Let's begin with an aspartate. It sits on a helix of our target, a negative charge with methionine, alanine and other nonpolar residues for neighbours. The target is a HicB family antitoxin from a type II toxin-antitoxin system of an unclassified Quinella, and our binder is a nanobody of 123 residues.

Here is the target: MKYVYPAIFRKDKEMKDTWCVEFPDVAGAATYGYSLYEALEMAEDALNGIMVMWEDFKAGKSNLPMNNRIVEPTPIEQVKAEPDEFSTSAFVTLIKADTDAYRKLYLNND

And here is the starting nanobody: QVQLVESGGGLVQAGGSLRLSCAASGALRSLAYVTWFRQAPGKEREFVAAVRIYSGITTYLPSVKGRFTISRDNAKNTVYLQMSSLKPEDTAVYYCGGSEGFTSPRGGRADYWGQGTQVTVSS

Backbone model:
Amino acid sequence: MKYVYPAIFRKDKEMKDTWCVEFPDVAGAATYGYSLYEALEMAEDALNGIMVMWEDFKAGKSNLPMNNRIVEPTPIEQVKAEPDEFSTSAFVTLIKADTDAYRKLYLNND
Amino acid sequence: QVQLVESGGGLVQAGGSLRLSCAASGALRSLAYVTWFRQAPGKEREFVAAVRIYSGITTYLPSVKGRFTISRDNAKNTVYLQMSSLKPEDTAVYYCGGSEGFTSPRGGRADYWGQGTQVTVSS
Repeated sequence: MKYVYPAIFRKDKEMKDTWCVEFPDVAGAATYGYSLYEALEMAEDALNGIMVMWEDFKAGKSNLPMNNRIVEPTPIEQVKAEPDEFSTSAFVTLIKADTDAYRKLYLNND
Repeated sequence: QVQLVESGGGLVQAGGSLRLSCAASGALRSLAYVTWFRQAPGKEREFVAAVRIYSGITTYLPSVKGRFTISRDNAKNTVYLQMSSLKPEDTAVYYCGGSEGFTSPRGGRADYWGQGTQVTVSS
């Protein structure tokens, strides 16, 4: 399936070029990178991975507990991105996922 | 509900190599990430490396990149940390942590923790 979710990127105050990423609507997809480019790659991977776990849980294909809350995407214009106590700046962007492509690429080789 | 057990620590000469293992009691695919952390005496716990269980994509602390390799074997429910070109400053207790979806570069946050394994690098 294809998904688009807003993500909040926060630049770490102390760690050089480090960005922390969270998804207000997808608990458990939080991640980070040691550059903005890496943080974007990690955000895409995290969203795909969590959505795969969620799809399998909903379909009864997994007995694993799914403790993370996943809801419909909040419209990007309604997401407020503010620095927290550990960051100097924040912004919002959209991250897309394609779980069918992700499964084909990564999970068929296990 | 996943138990993690580290092994493979020990005493090694500088420039040497060690392979740490993190064995999970349940399926690794119940976790989104497995992370190695380390803690030297009197210091804060430090992120070392992480692997994303589904994609196999890895992230490294810059100071260990090129020397350490994290990997996973989903069939064996085990994550490895191959350490090479070891330095005395790599001396620490190494912990693996499992997370259902959150990994932080700050402090040792994980949903499940191992007991730790000592790595000592002598000069």

We number each chain sequentially, with no antibody numbering scheme, which makes that aspartate the target's Asp45. Every structure here is a model, and every verdict on binding is a prediction computed from it, with nothing measured. Each trial mutates the nanobody and is compared with the current lead, the best design so far.

## Trial 1: Position 52

We start in CDR2, with asparagine in place of Arg52, trading a long, positive side chain for a short, neutral one. The starting design has no reliable placement on the target, so we cannot say what its residues touch. The short version of the prediction: likely no change in binding. The variant is just as hard to place, and the starting design remains the current lead.

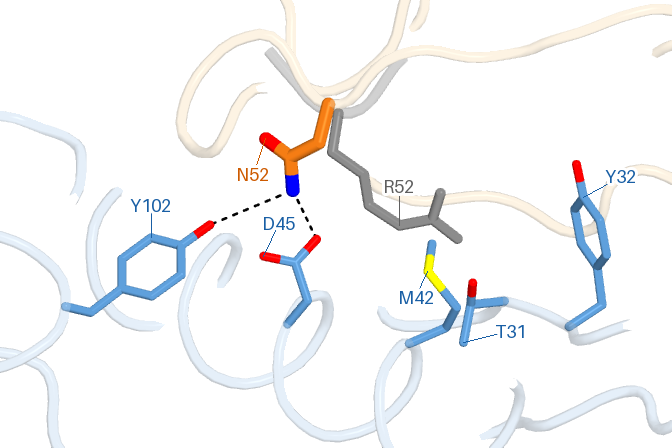
Asparagine (orange) in place of the binder's Arg52 (gray), with target residues in blue, including Thr31, Met42 and Asp45. In every panel, a dashed line is a polar contact in that particular model; the description keeps to bonds found in a majority of the models.

## Trial 2: Position 52 again

Now take phenylalanine in place of Arg52, whose partners are unknown. This variant is predicted to bind the target worse, and its placement is also uncertain. Asparagine removes the same charge without a penalty, so the rigid, nonpolar ring may be the trouble.

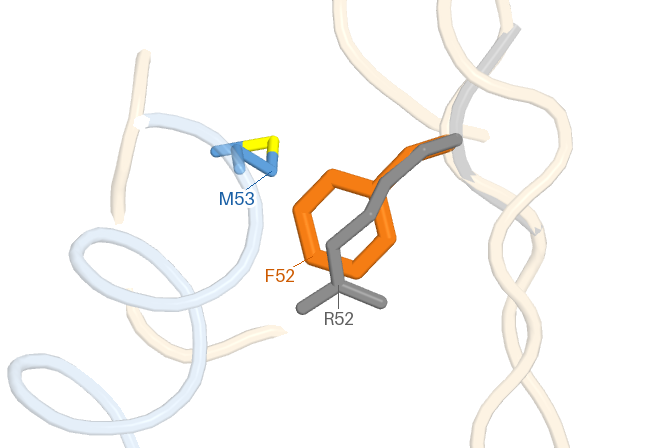
Phenylalanine in place of Arg52, with the target's Met53 and the old binder laid onto the new pose.

## Trial 3: Position 54

Two residues along, we have arginine in place of Tyr54, a flexible cation for an aromatic ring. This variant should, by prediction, bind less tightly than the current lead. Perhaps the ring is useful, but we have no trustworthy contacts to check that against.

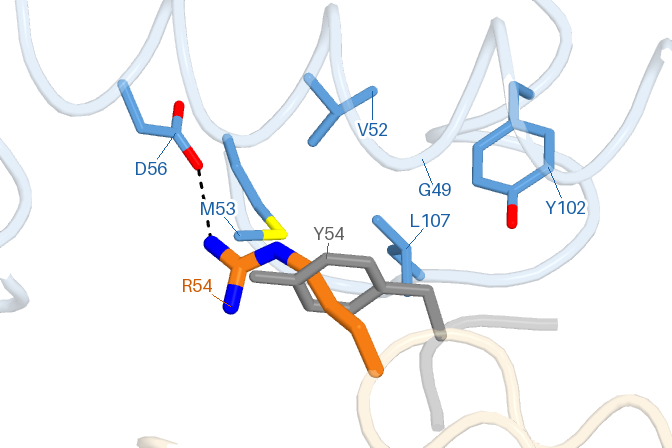
Arginine in place of Tyr54, with target residues including Val52, Met53 and Tyr102.

## Trial 4: Positions 33, 52 and 54

Three mutations come together: asparagine in place of Tyr33 in CDR1, tyrosine in place of Arg52, and serine in place of Tyr54. Under these mutations, predicted binding is worse. Two rings leave and another arrives, and we cannot pin the loss on any one change.

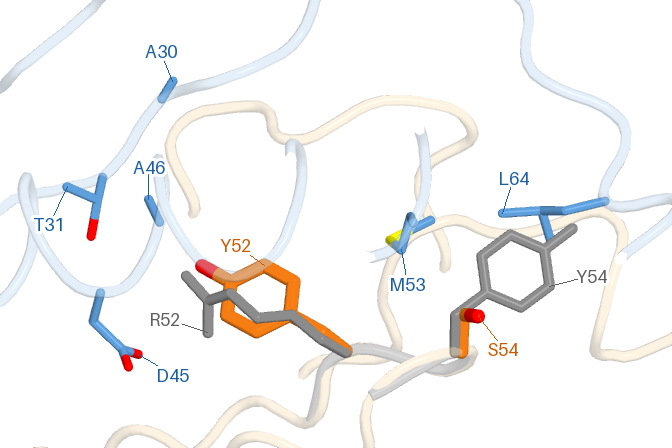
Tyrosine in place of Arg52 and serine in place of Tyr54, with target residues including Thr31, Asp45 and Met53, the old binder overlaid on the new pose.

## Trial 5: Position 55

Next is asparagine in place of Ser55, which keeps this CDR2 position polar but enlarges it. The short version: we expect worse binding. Size could matter, although without a settled pose that is only a guess.

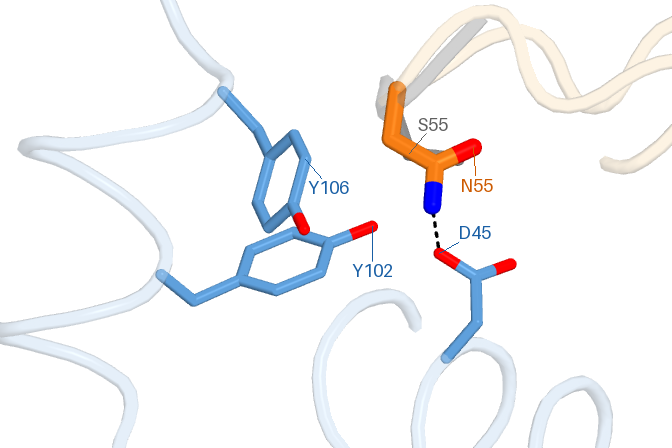
Asparagine in place of Ser55, with the target's Asp45, Tyr102 and Tyr106.

## Trial 6: Positions 29, 52 and 59

Here CDR1 gets tyrosine in place of Arg29, while CDR2 gets lysine in place of Arg52 and histidine in place of Thr59. The variant is computed to bind the target worse. Lysine keeps arginine's charge with fewer ways to hydrogen bond, but no dependable structure tells us which mutation matters.

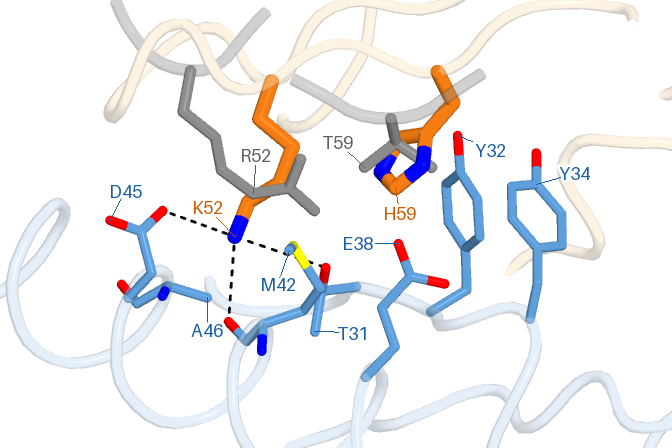
Lysine in place of Arg52 and histidine in place of Thr59, with target residues including Tyr32, Glu38 and Asp45.

## Trial 7: Positions 54, 55 and 101

This trial combines lysine in place of Tyr54, alanine in place of Ser55 and, in CDR3, histidine in place of Gly101. We expect it to bind less tightly than the current lead. A ring, a serine hydroxyl and glycine's flexibility all go at once, and their effects cannot be separated.

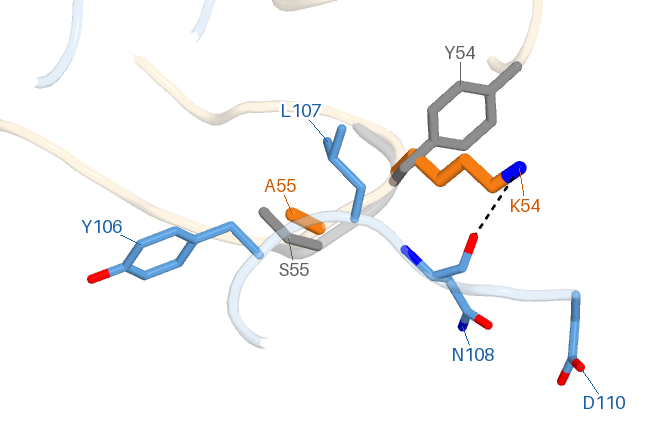
Lysine in place of Tyr54 and alanine in place of Ser55, with target residues including Tyr106, Leu107 and Asp110, the old binder overlaid on the new pose.

## Trial 8: Position 30

In CDR1, threonine in place of Ser30 keeps the hydroxyl and adds a methyl group. Under this mutation, predicted binding is essentially unaffected. That is plausible for so conservative a swap, and the pose remains unresolved.

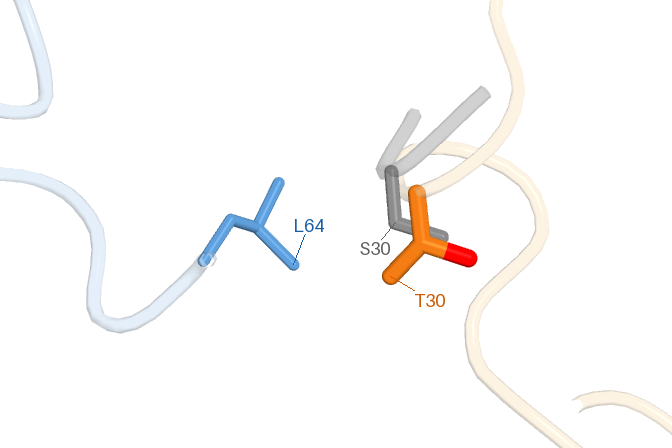
Threonine in place of Ser30, with the target's Leu64.

## Trial 9: Position 55 again

What about histidine in place of Ser55, a ring for a small hydroxyl? In short, the prediction is worse binding. We still have no contacts to read, but histidine and asparagine together suggest that this position prefers something small.

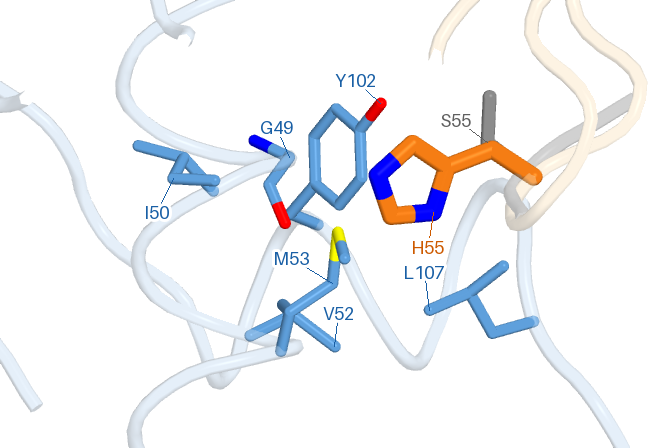
Histidine in place of Ser55, with target residues including Val52, Met53 and Tyr102, the old binder overlaid on the new pose.

## Trial 10: Position 100

Still working from the starting design, we have valine in place of Glu100 in CDR3, a compact hydrocarbon for an acid with no known partners. This variant is predicted to bind the target better, and it becomes the current lead.

We now have a pose we can read. Val100 only grazes the target's Ile50 and Met53, so the gain may owe more to removing a charge than to new packing. A carboxylate is costly to strip of water beside nonpolar side chains.

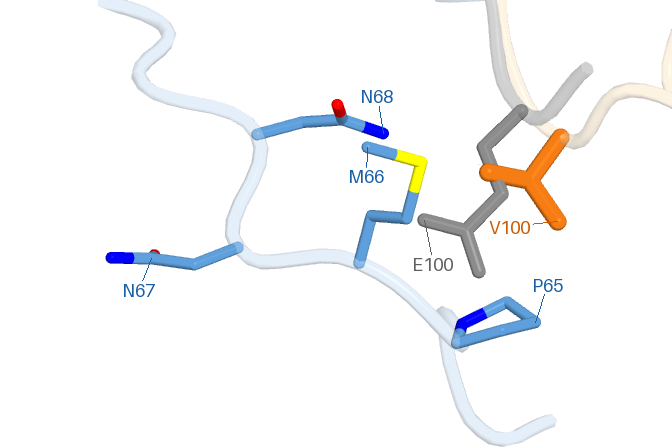
Valine in place of Glu100, with the target's Pro65, Met66, Asn67 and Asn68.

## Trial 11: Positions 101, 102 and 112

Carrying Val100 forward, we take serine in place of Gly101, serine in place of Phe102 and lysine in place of Tyr112, all in CDR3. Gly101 brushes the target's Gly28 and Ile50, and Tyr112 makes no lasting contact. Phe102 rests against the target's Ala29, Ala46 and Ile50, and forms a backbone-to-backbone hydrogen bond with Gly28.

The short version: predicted binding is far worse. The nanobody no longer has a clear placement. Losing the phenyl ring from a nonpolar patch is the natural suspect, though this trial does not isolate it.

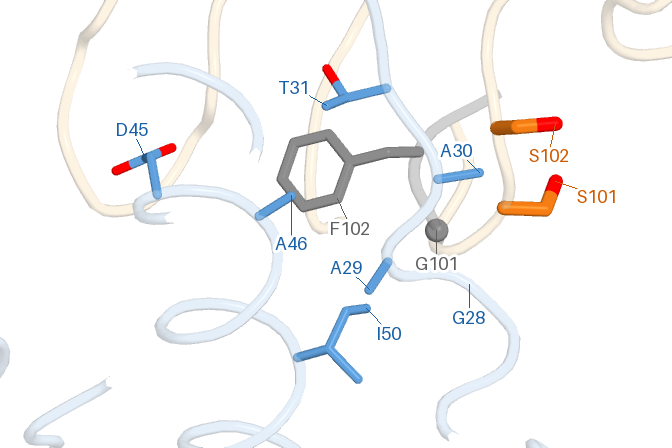
Serines in place of Gly101 and Phe102, with target residues including Gly28, Ala29, Ala46 and Ile50.

## Trial 12: Position 54 again

Now consider valine in place of Tyr54. In the current lead, this tyrosine lies against the target's Gly49, Val52, Met53, Tyr102 and Leu107, all in helices. Under this mutation, modelled binding is far worse, and the pose becomes uncertain.

Being hydrophobic is apparently not enough. A helical glycine leaves room for a flat ring to lie close, and valine is probably too short to cover that surface. Arginine's earlier result also fits a preference for the ring.

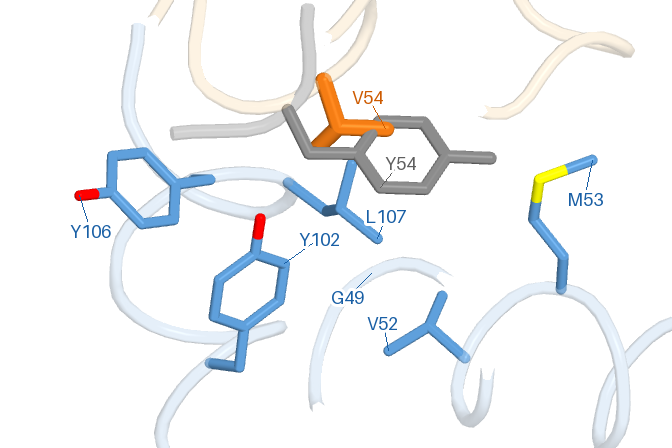
Valine in place of Tyr54, with target residues including Gly49, Met53, Tyr102 and Leu107.

## Trial 13: Positions 54, 100 and 103

Valine in place of Tyr54 returns, joined by threonine in place of Val100 and isoleucine in place of Thr103. Tyr54 covers the helical patch we just met, Val100 skims the target's Ile50 and Met53, and Thr103 lightly meets its Ala30, Thr31 and Tyr32.

In brief, we expect far worse binding. No reliable pose emerges. Losing Tyr54 could be explanation enough, and the other two mutations do not rescue it.

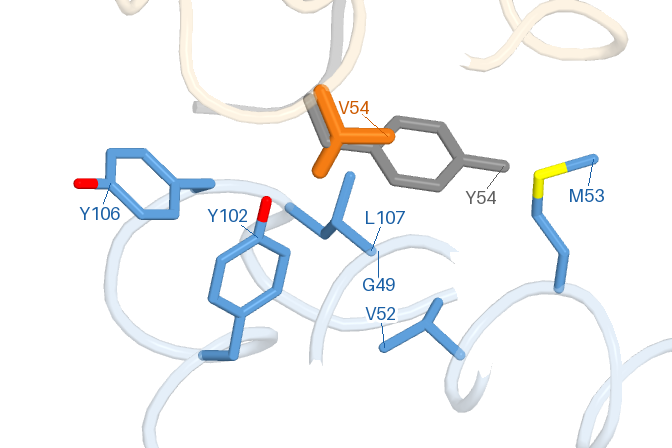
Valine in place of Tyr54 in the triple variant, with target residues including Gly49, Val52 and Met53.

## Trial 14: Position 103

Here we have only arginine in place of Thr103, the residue in glancing contact with the target's Ala30, Thr31 and Tyr32. The variant is predicted to bind the target worse.

Arg103 scarcely reaches the target's Gly28 and Ala30. Next door, the binder's Phe102 loses its backbone hydrogen bond to Gly28 and its packing against Ala29 and Ala46. The likely lesson is that a residue with little contact of its own can still affect how its neighbour sits.

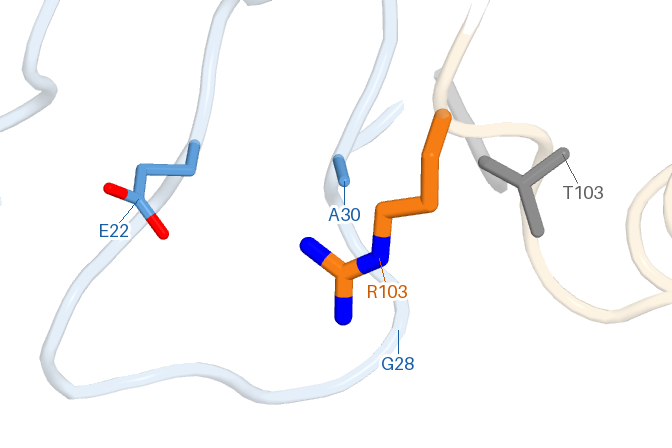
Arginine in place of Thr103, with the target's Glu22, Gly28 and Ala30.

## Trial 15: Back to position 52

Next comes proline in place of Arg52. In the current lead, the arginine forms a salt bridge with the target's Asp45, our opening aspartate. It also hydrogen bonds to the target's Thr31 and to the backbone of Met42, and leans on that methionine. This variant is expected to bind far less tightly than the current lead.

The defined pose is gone. Proline cannot supply those polar contacts, and it may distort the loop as well. Remember that asparagine makes little difference in the starting design, where there is no settled pose to lose, so we cannot blame charge alone.

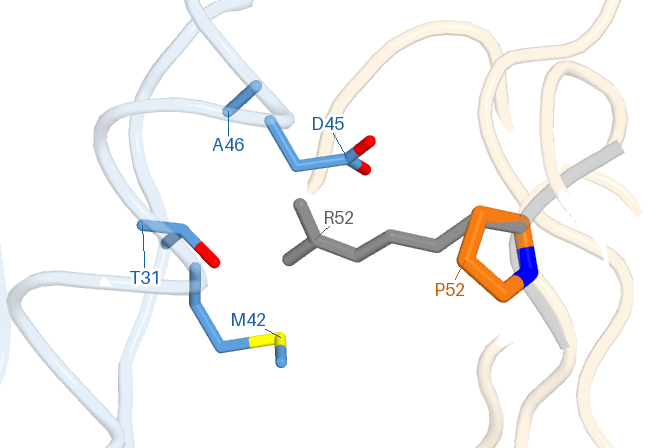
Proline in place of Arg52, laid onto the earlier design's pose, with the target's Thr31, Met42, Asp45 and Ala46.

## Trial 16: Position 105

In CDR3, we have methionine in place of Pro105, which nestles against the target's Met15, Cys20 and Tyr32. Under this mutation, predicted binding is far better, and the variant becomes the current lead.

Yet Met105 itself only brushes the target's Tyr32. The new contacts lie elsewhere: the binder's Arg29 packs against the target's Leu107 and hydrogen bonds to its backbone, and the binder's Ser104 settles onto the target's Thr31. Freeing the backbone from proline may let the nanobody reseat itself, but the local contacts do not explain so large a gain.

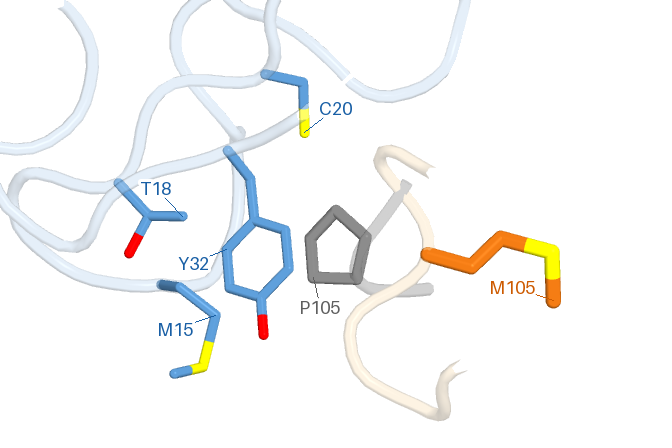
Methionine in place of Pro105, with the target's Met15, Thr18, Cys20 and Tyr32.

## Trial 17: Positions 33, 104 and 105

This trial has glutamate in place of Tyr33, leucine in place of Ser104, and proline back in place of Met105. Tyr33 has no consistent contact, Ser104 sits against the target's Cys20 and Thr31, and Met105 grazes its Tyr32. The variant should, by prediction, bind more tightly than the current lead, and all three mutations are kept.

Leu104 packs against the target's Ala30 and Thr31, Pro105 regains Met15, Cys20 and Tyr32, and Glu33 finds no regular partner. The binder's Val100 now presses on the target's Met53, and its Arg106 trades packing on Tyr32 for Phe86. Meanwhile, the binder's Phe102 and Thr103 lose their backbone hydrogen bonds to the target's Gly28 and Ala30, respectively.

Better side-chain packing plausibly outweighs those losses, though no single mutation can take the credit. The best choice at position 105 may depend on the residues that accompany it.

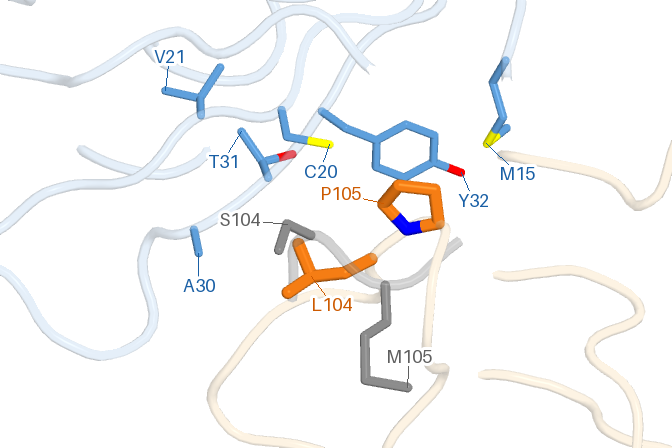
Leucine in place of Ser104 and proline in place of Met105, with target residues including Met15, Cys20, Thr31 and Tyr32.

## What this target wants

That variant is the best design overall, predicted to bind far better than the start. It carries glutamate in place of Tyr33, valine in place of Glu100 and leucine in place of Ser104.

Here is its sequence: QVQLVESGGGLVQAGGSLRLSCAASGALRSLAEVTWFRQAPGKEREFVAAVRIYSGITTYLPSVKGRFTISRDNAKNTVYLQMSSLKPEDTAVYYCGGSVGFTLPRGGRADYWGQGTQVTVSS

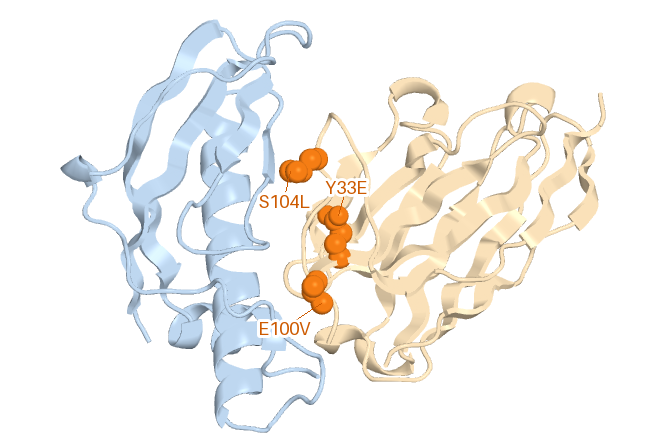
The whole final complex, with the target pale blue, the binder pale orange and the side chains that differ from the start as orange spheres.

So, back to the target's Asp45. The predictions favor meeting it from CDR2, with Arg52 for a salt bridge, a small Ser55 for a hydrogen bond, and Ile57 packed alongside. For the nonpolar helical surface nearby, they favor the binder's aromatic Tyr54, valine over glutamate at position 100 and, on less direct evidence, the ring of its Phe102. Further along CDR3, the nonpolar Leu104 and Pro105 cover the target's strands around Cys20, Thr31 and Tyr32.

Two more binder arginines meet target acids in the final model: Arg29 pairs with Asp110, and Arg106 with Asp12 and Glu14. Like Ile57, neither is tested on its own.

The predictions argue against proline or phenylalanine at binder position 52, giving up the ring at 54, larger side chains at 55, and arginine at 103. Overall, they favor rings and hydrocarbon side chains on this target's nonpolar surface, with charged or hydrogen-bonding partners placed at its acids.